Scientist: The target is a DUF1801 domain-containing protein from Rhodobacterales: MRTLIKSVAQADPTIGSVREERAWGQPSFRTPHKGIGTAVRLGRSKSGIPHLYVHCQTTLIADFRAKWGDDFAYDGNRGLAVTDPNDPRIADFIHSVLSYRLR

The starting design is an 83-residue minibinder: SMLARFVEKYFKMFGYEQALPELQKLVQVIEQNPQVRAAAEQRAAALLQRLEGLHGKSLEAWEELEREGEPFLEDLMRRYYHG

Predicted complex (target, then binder):
């Protein structure tokens, strides 16, 4: 997941890169400039399933769910379960997070 | 206590519930030291009031408060929590 997040940022020159930090033990990734995107965190559900977490005040989960429905599992307005990180829709979701403020 | 309430609300509101048990242990340690408790309670009460007023505010307002709360709690962890 870390490599995928970095590659998505590098593939879009308007994003360019990400800054990696820790947020209460979770790897967290931010765009280098505030006006580009919002943060994404790597975590696991209580059952141990890998998730991408975003800020619950974004529309990112709601928008993704409107497109793909039950093809994916969600955690409220903040979490997307990742059972197949090679699914191109996961890369598309990451791109939406990292370009959130450009829309 | 205000510190206990702030810790619980902060971690639930910003989606860090996985860290909450460890921070609740920190709260117990602080509550056993009256001088530390008094200072922490004052700062926590101010931050808690801002959290309670956050409903309906922008993403930027939520992120700003998250960033103010983080160094306060990290500093307490560093000073008083030893595992």
């Amino acid at each position: 997941m870390r490599t995928l997040i970095k590659s998505v940022a590098q593939a879009d020159p308007t994003i360019g890169s990400v800054r990696e930090e820790r947020a209460w033990g979770q790897p967290s990734f931010r765009t280098p400039h505030k006006g580009i995107g919002t943060a994404v965190r790597l975590g696991r559900s209580k059952s141990g399933i890998p998730h991408l977490y975003v800020h619950c005040q974004t529309t990112l989960i709601a928008d993704f769910r409107a497109k793909w429905g039950d093809d994916f599992a969600y955690d409220g307005n903040r979490g997307l379960a990742v059972t197949d990180p090679n699914d191109p829709r996961i890369a598309d979701f990451i791109h939406s997070v990292l370009s959130y403020r450009l829309r | 206590s205000m510190l206990a309430r702030f810790v619980e609300k902060y971690f639930k509101m910003f989606g860090y519930e996985q860290a909450l048990p460890e921070l609740q242990k920190l709260v117990q340690v602080i509550e056993q030291n009256p001088q530390v408790r008094a200072a922490a309670e004052q700062r926590a009460a101010a931050l808690l009031q801002r959290l309670e007023g956050l409903h309906g505010k922008s993403l930027e307002a939520w992120e700003e408060l998250e960033r103010e709360g983080e160094p306060f709690l990290e500093d307490l962890m560093r000073r008083y929590y030893h595992g």

Where do they meet?

Colleague: The structures and binding effects here all come from computation, not measurement. The target's loop residue W24 is surrounded by binder side chains from helices 1, 2 and 4. Target R41 and R78 hydrogen-bond to the binder's backbone around the end of helix 1. Binder helix 4 also lies against target H55, Q57, T58 and Y100, and pairs its acidic groups with target R101.

Scientist: The first step changes the binder's Q to V at position 18 and E to M at position 74. What happens?

Colleague: Predicted binding is reduced. Binder Q18, in helix 2, hydrogen-bonds to the backbone of target W24 and rests against target Q26. Valine cannot make that bond and only grazes Q26, a plausible cost. In helix 4, methionine keeps the glutamate's contact with W24.

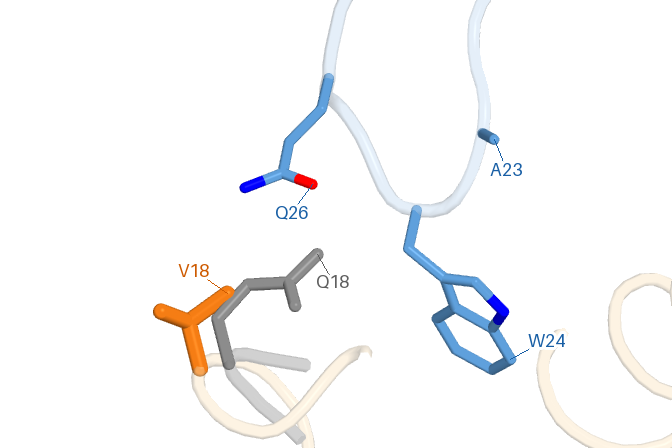
Q to V at position 18, with the old side chain gray, the new one orange, and target A23, W24 and Q26 blue. Throughout, dashed lines are the polar contacts of just the one model drawn; the text goes by what most predictions agree on, which may be fewer bonds.

Scientist: What about F to L at position 11 and W to Q at position 62?

Colleague: That is a predicted loss. In helix 1, the smaller leucine gives up phenylalanine's packing against target W24. In helix 4, glutamine contacts target H55 and Q57 and bonds to the Q57 backbone, but that apparently does not make up for removing the aromatic rings.

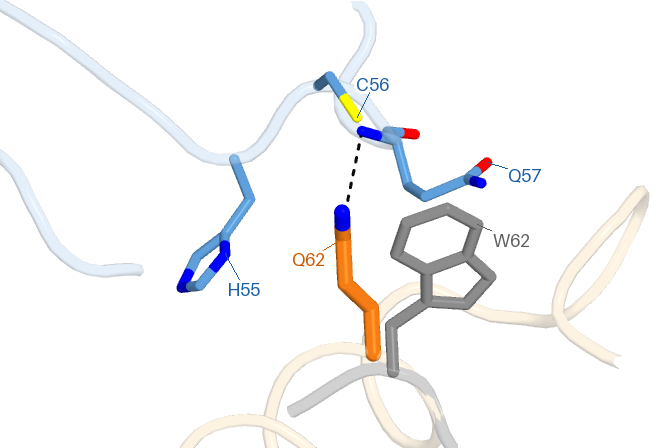
W to Q at position 62, beside target H55, C56 and Q57.

Scientist: And A to Q at position 19 with W to Y at position 62?

Colleague: Predicted binding is weaker. The helix 2 alanine hardly reaches target W24, whereas glutamine bonds to its backbone. Tyrosine keeps the contact with target Q57 and adds H55, so the contacts do not explain the loss.

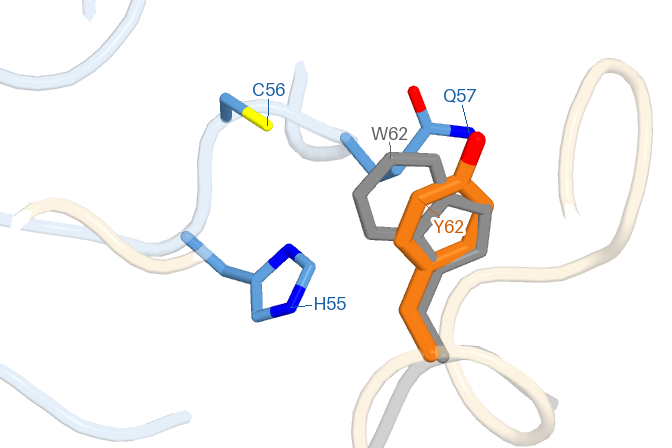
W to Y at position 62, near target H55, C56 and Q57.

Scientist: Suppose W to Y at position 62 comes with Q to E at position 18.

Colleague: Again, predicted binding is reduced. Tyrosine still lies against target Q57. Glutamate loses the bond to the target W24 backbone and most contact with Q26, perhaps because it lacks glutamine's hydrogen-bond donor.

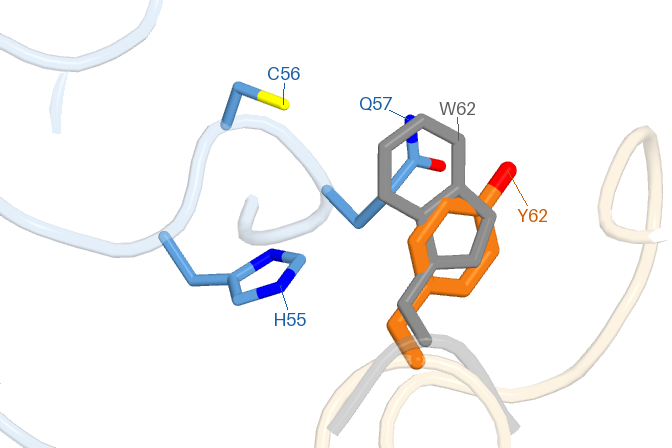
Target H55, C56 and Q57 around W to Y at position 62.

Scientist: How do A to S at position 19 and E to N at position 60 fare?

Colleague: Predicted binding is essentially unchanged, so the starting design remains the current lead. Serine's hydroxyl adds a bond to the target W24 backbone, while in helix 4 the salt bridge to target R101 becomes a hydrogen bond from neutral asparagine. The effects may offset each other.

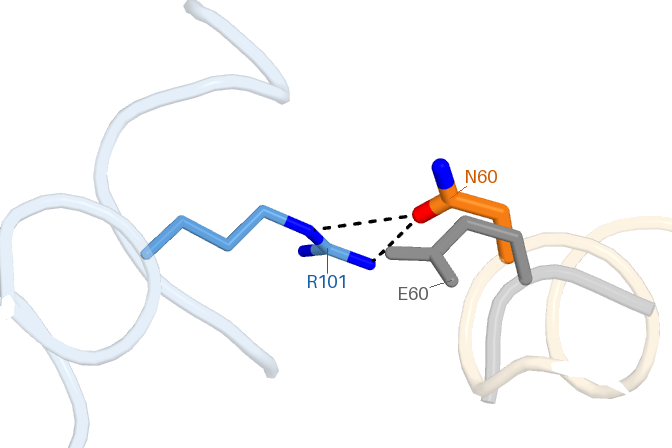
E to N at position 60, with target R101.

Scientist: What comes of Q to H at position 18 and E to I at position 63?

Colleague: Predicted binding is improved, and both substitutions enter the current lead. Histidine keeps the bond to the target W24 backbone and the packing against Q26, and adds a hydrogen bond to Q26. In helix 4, isoleucine gives up glutamate's bond to target T38 and salt bridge to R101, and only brushes H55. Histidine's ring, with its polar nitrogens, looks the likelier contributor, but neither change is tested alone.

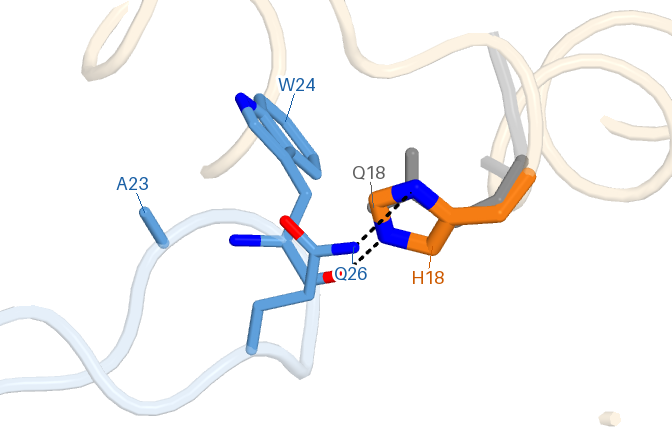
Q to H at position 18, beside target A23, W24 and Q26.

Scientist: Next come F to L at position 14 and L to A at position 73.

Colleague: The predicted loss is large, and the binder cannot be placed reliably. In the current lead, binder F14 bonds through its backbone to target R41 and R78, and binder L73 lies against target W24. Shrinking these side chains may undermine both patches.

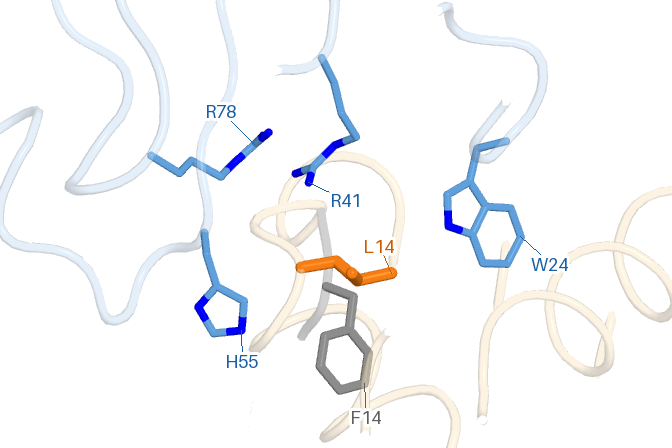
F to L at position 14, with target W24, R41, H55 and R78.

Scientist: What about L to N at position 59, R to K at position 67 and E to R at position 70?

Colleague: Predicted binding is much weaker, with no dependable model of the complex. All sit in helix 4. Binder L59 had covered target H55, Q57 and T58, binder R67 lay near the like-charged target R30, and binder E70 touched target W24. Lost hydrophobic packing or the charge reversal could be responsible.

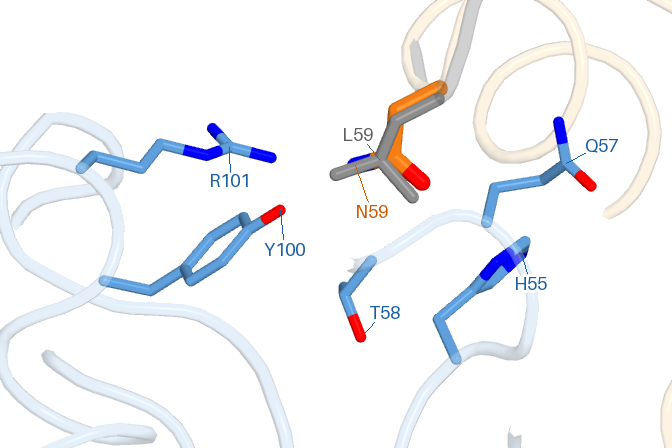
L to N at position 59, overlaid on the earlier pose, with target H55, Q57, T58, Y100 and R101.

Scientist: And H to Q at position 18 with W to Y at position 62?

Colleague: Predicted binding is sharply reduced. Glutamine holds the target W24 backbone but loses histidine's bond and packing with Q26. Tyrosine reaches only target Q57, where the broader tryptophan spans H55, C56 and Q57. Both losses may contribute.

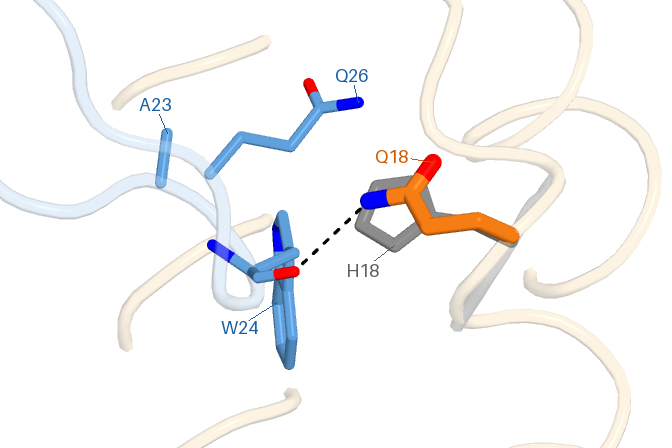
H to Q at position 18, near target A23, W24 and Q26.

Scientist: How about A to Y at position 19 and E to L at position 74?

Colleague: This step gives a predicted loss. Leucine still meets target W24, but the binder shifts, with the bulky tyrosine skimming target R44 and K46. Binder Y10, F14 and Y16 gain contacts, while binder F11 leaves W24 and backbone bonds from binder M13 to target R78 and binder F14 to target R41 disappear. The original arrangement may lack room for tyrosine.

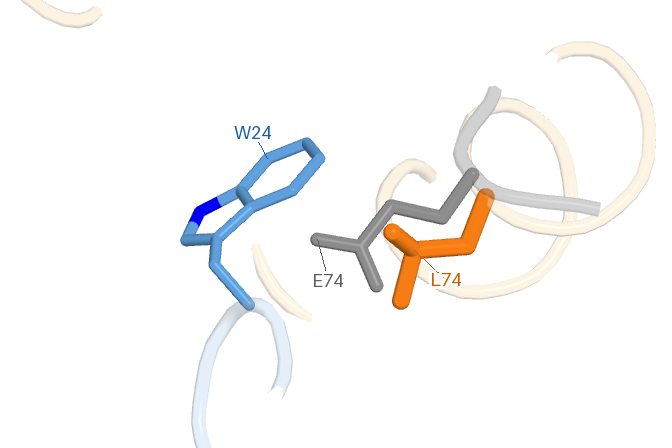
E to L at position 74 beside target W24, with the old binder overlaid on the new pose.

Scientist: What follows from E to D at position 60 and E to K at position 74?

Colleague: Predicted binding is stronger, and both are carried forward. The shorter aspartate keeps the salt bridge to target R101, and lysine, with its long hydrocarbon stem, lies against target W24 as glutamate did. The partners stay the same, leaving the gain unexplained.

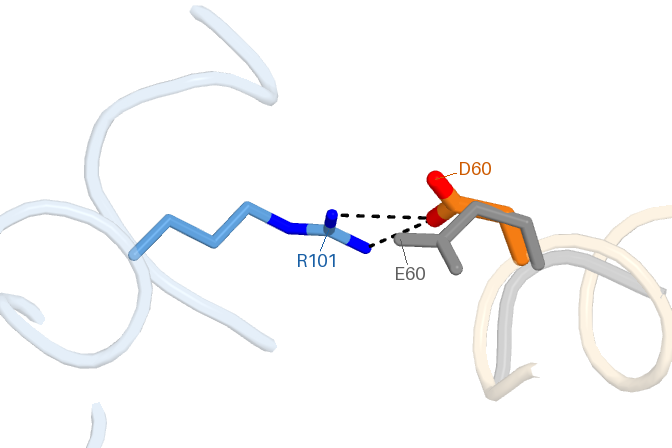
E to D at position 60, with target R101.

Scientist: Then M to F at position 13 and W to F at position 62?

Colleague: Predicted binding is reduced. Position 13, in helix 1, goes from glancing contact to a backbone bond with target R78. At position 62, however, phenylalanine retains target Q57 and loses H55 and C56, which fits a preference for tryptophan there.

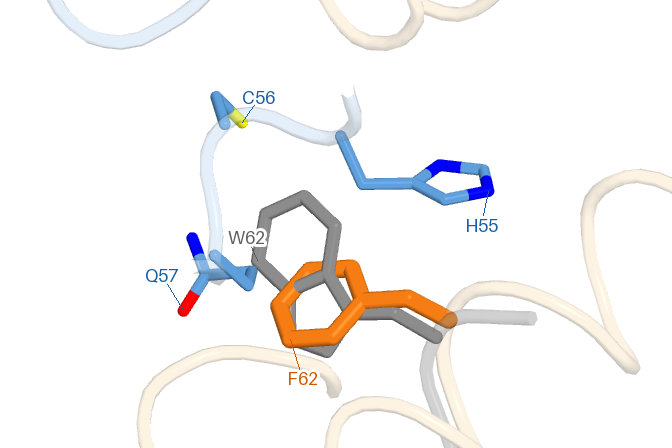
W to F at position 62, beside target H55, C56 and Q57.

Scientist: Consider F to Y at position 14, L to A at position 23 and P to A at position 71.

Colleague: Together they bring a predicted gain and join the current lead. Tyrosine keeps the backbone bond to target R78. The binder's new A23, in helix 2, lacks leucine's contact with target W24, while binder Y10 now meets that ring. Position 71 has no lasting target contact either way, though removing proline may steady helix 4. The credit cannot be divided.

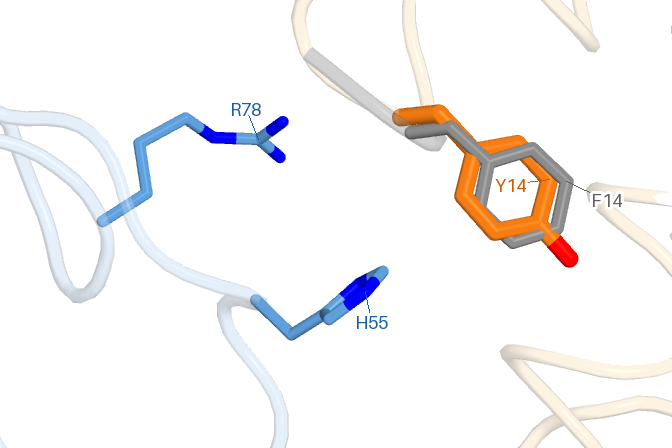
F to Y at position 14, near target H55 and R78.

Scientist: What do E to M at position 66 and L to F at position 73 do?

Colleague: They make predicted binding weaker. In helix 4, methionine settles against target H55, which glutamate scarcely reached. Phenylalanine keeps leucine's contact with target W24, but binder M77 loses its own, so the larger ring may crowd that cluster.

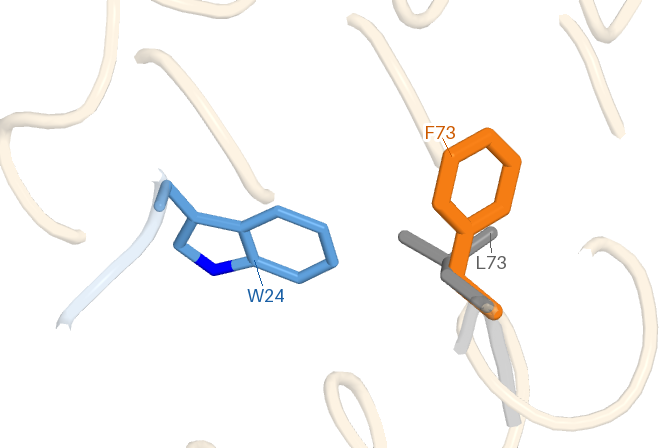
L to F at position 73, with target W24.

Scientist: And Y to F at position 14 with H to D at position 18?

Colleague: There is a large predicted loss. Position 14 keeps its backbone bond to target R78. Aspartate loses histidine's bonds to target W24 and Q26, and binder K74 also leaves W24. The short acidic side chain is the likelier cause, though the missing tyrosine hydroxyl could matter too.

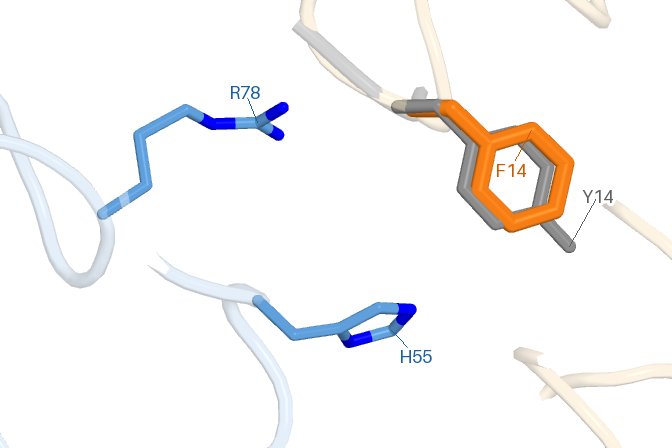
Y to F at position 14, beside target H55 and R78.

Scientist: What about E to R at position 66, E to P at position 70 and K to R at position 74?

Colleague: Predicted binding is greatly reduced, and no trustworthy bound arrangement emerges. Binder E70 and K74 had flanked target W24, with binder E66 just reaching target H55. Proline may disrupt helix 4, and added positive charge may suit this arginine-rich site poorly.

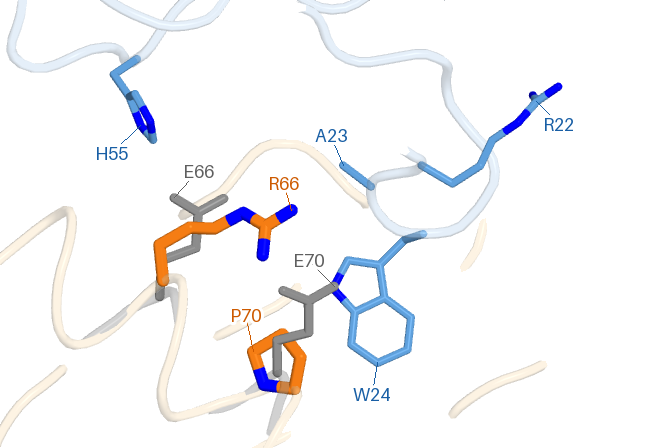
E to R at position 66 and E to P at position 70, overlaid on the earlier pose, with target R22, A23, W24 and H55.

Scientist: How do K to E at position 12, Y to M at position 16 and L to V at position 59 fare?

Colleague: Predicted binding is far weaker, with the binder's placement uncertain. Binder K12 only brushed target R78, but binder Y16, in helix 2, lay across target A23, W24 and R41, and binder L59 across target H55, T58 and Y100. Methionine and valine may not fill those spaces.

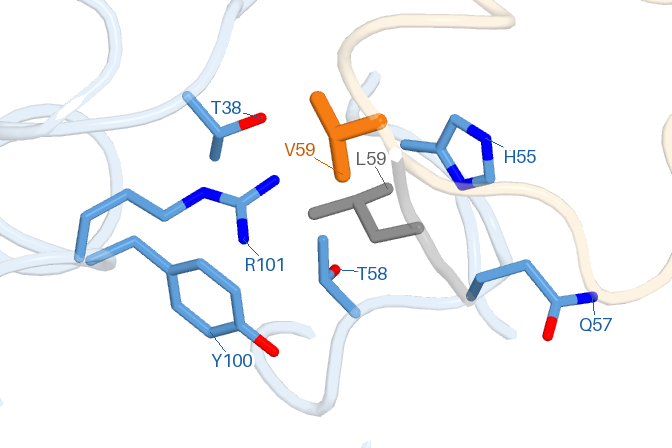
L to V at position 59, with target T38, H55, Q57, T58, Y100 and R101.

Scientist: And Y to E at position 10 with M to V at position 13?

Colleague: The result is a predicted loss. Valine preserves the backbone bond to target R78, but glutamate gives up tyrosine's packing against target W24. New contacts from binder K12 to target R78 and binder Y14 to target H55 apparently do not compensate.

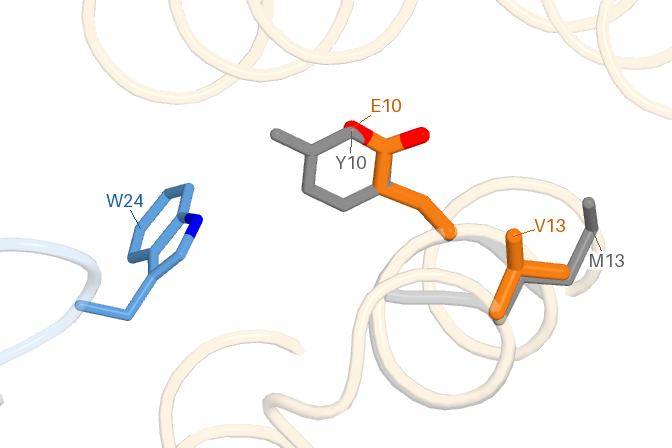
M to V at position 13 and Y to E at position 10, with target W24.

Scientist: What happens with F to Y at position 11 and E to K at position 66?

Colleague: Predicted binding is strongly reduced, and the complex cannot be modelled with confidence. Binder F11 had rested against target W24, where an added hydroxyl may be hard to bury. Lysine reverses the charge near target H55. Either could be at fault.

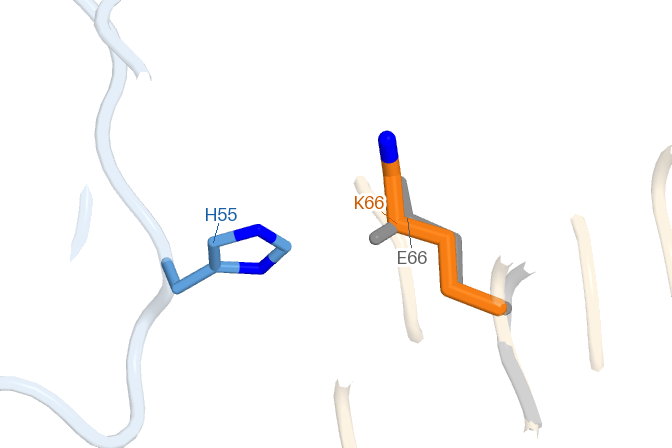
E to K at position 66, overlaid on the earlier pose, beside target H55.

Scientist: Which design is best overall?

Colleague: The current lead, whose predicted binding is much stronger than the starting design's and whose interface is confidently modelled. It carries Y14, H18, A23, D60, I63, A71 and K74: SMLARFVEKYFKMYGYEHALPEAQKLVQVIEQNPQVRAAAEQRAAALLQRLEGLHGKSLDAWIELEREGEAFLKDLMRRYYHG

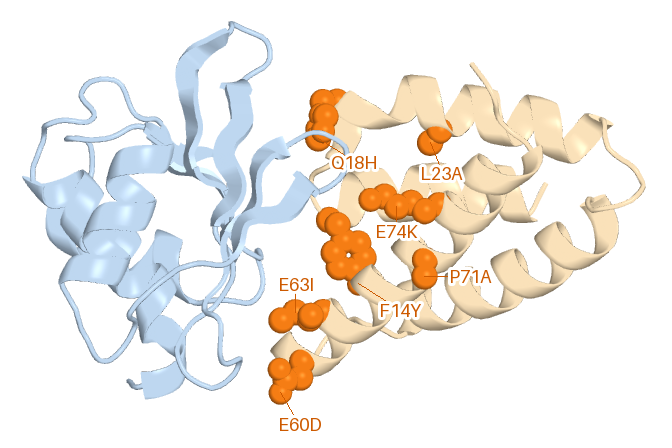
The whole final complex, with the target pale blue, the binder pale orange and side chains that differ from the start as orange spheres.

Scientist: So what does this target want from a binder?

Colleague: The predictions favor enclosing target W24 with aromatic rings at binder positions 10, 11 and 16, together with the hydrocarbon portions of binder E70, L73, K74 and M77. They favor histidine at 18, bonding to both the target W24 backbone and Q26, and a small residue at 19. The binder's backbone from 13 to 15 engages target R78 and R41, with an aromatic side chain at 14. Along helix 4, they favor leucine at 59, tryptophan at 62 and isoleucine at 63 against the target stretch from H55 to T58, and an acid at 60 facing target R101, although asparagine appears tolerated there.

They disfavor valine or acids at 18, replacing binder W62, stripping the aromatic rings around target W24, resizing binder L73, positive charge at 66 or 70, and proline within helix 4. Because the substitutions come in groups, each of these preferences remains an inference.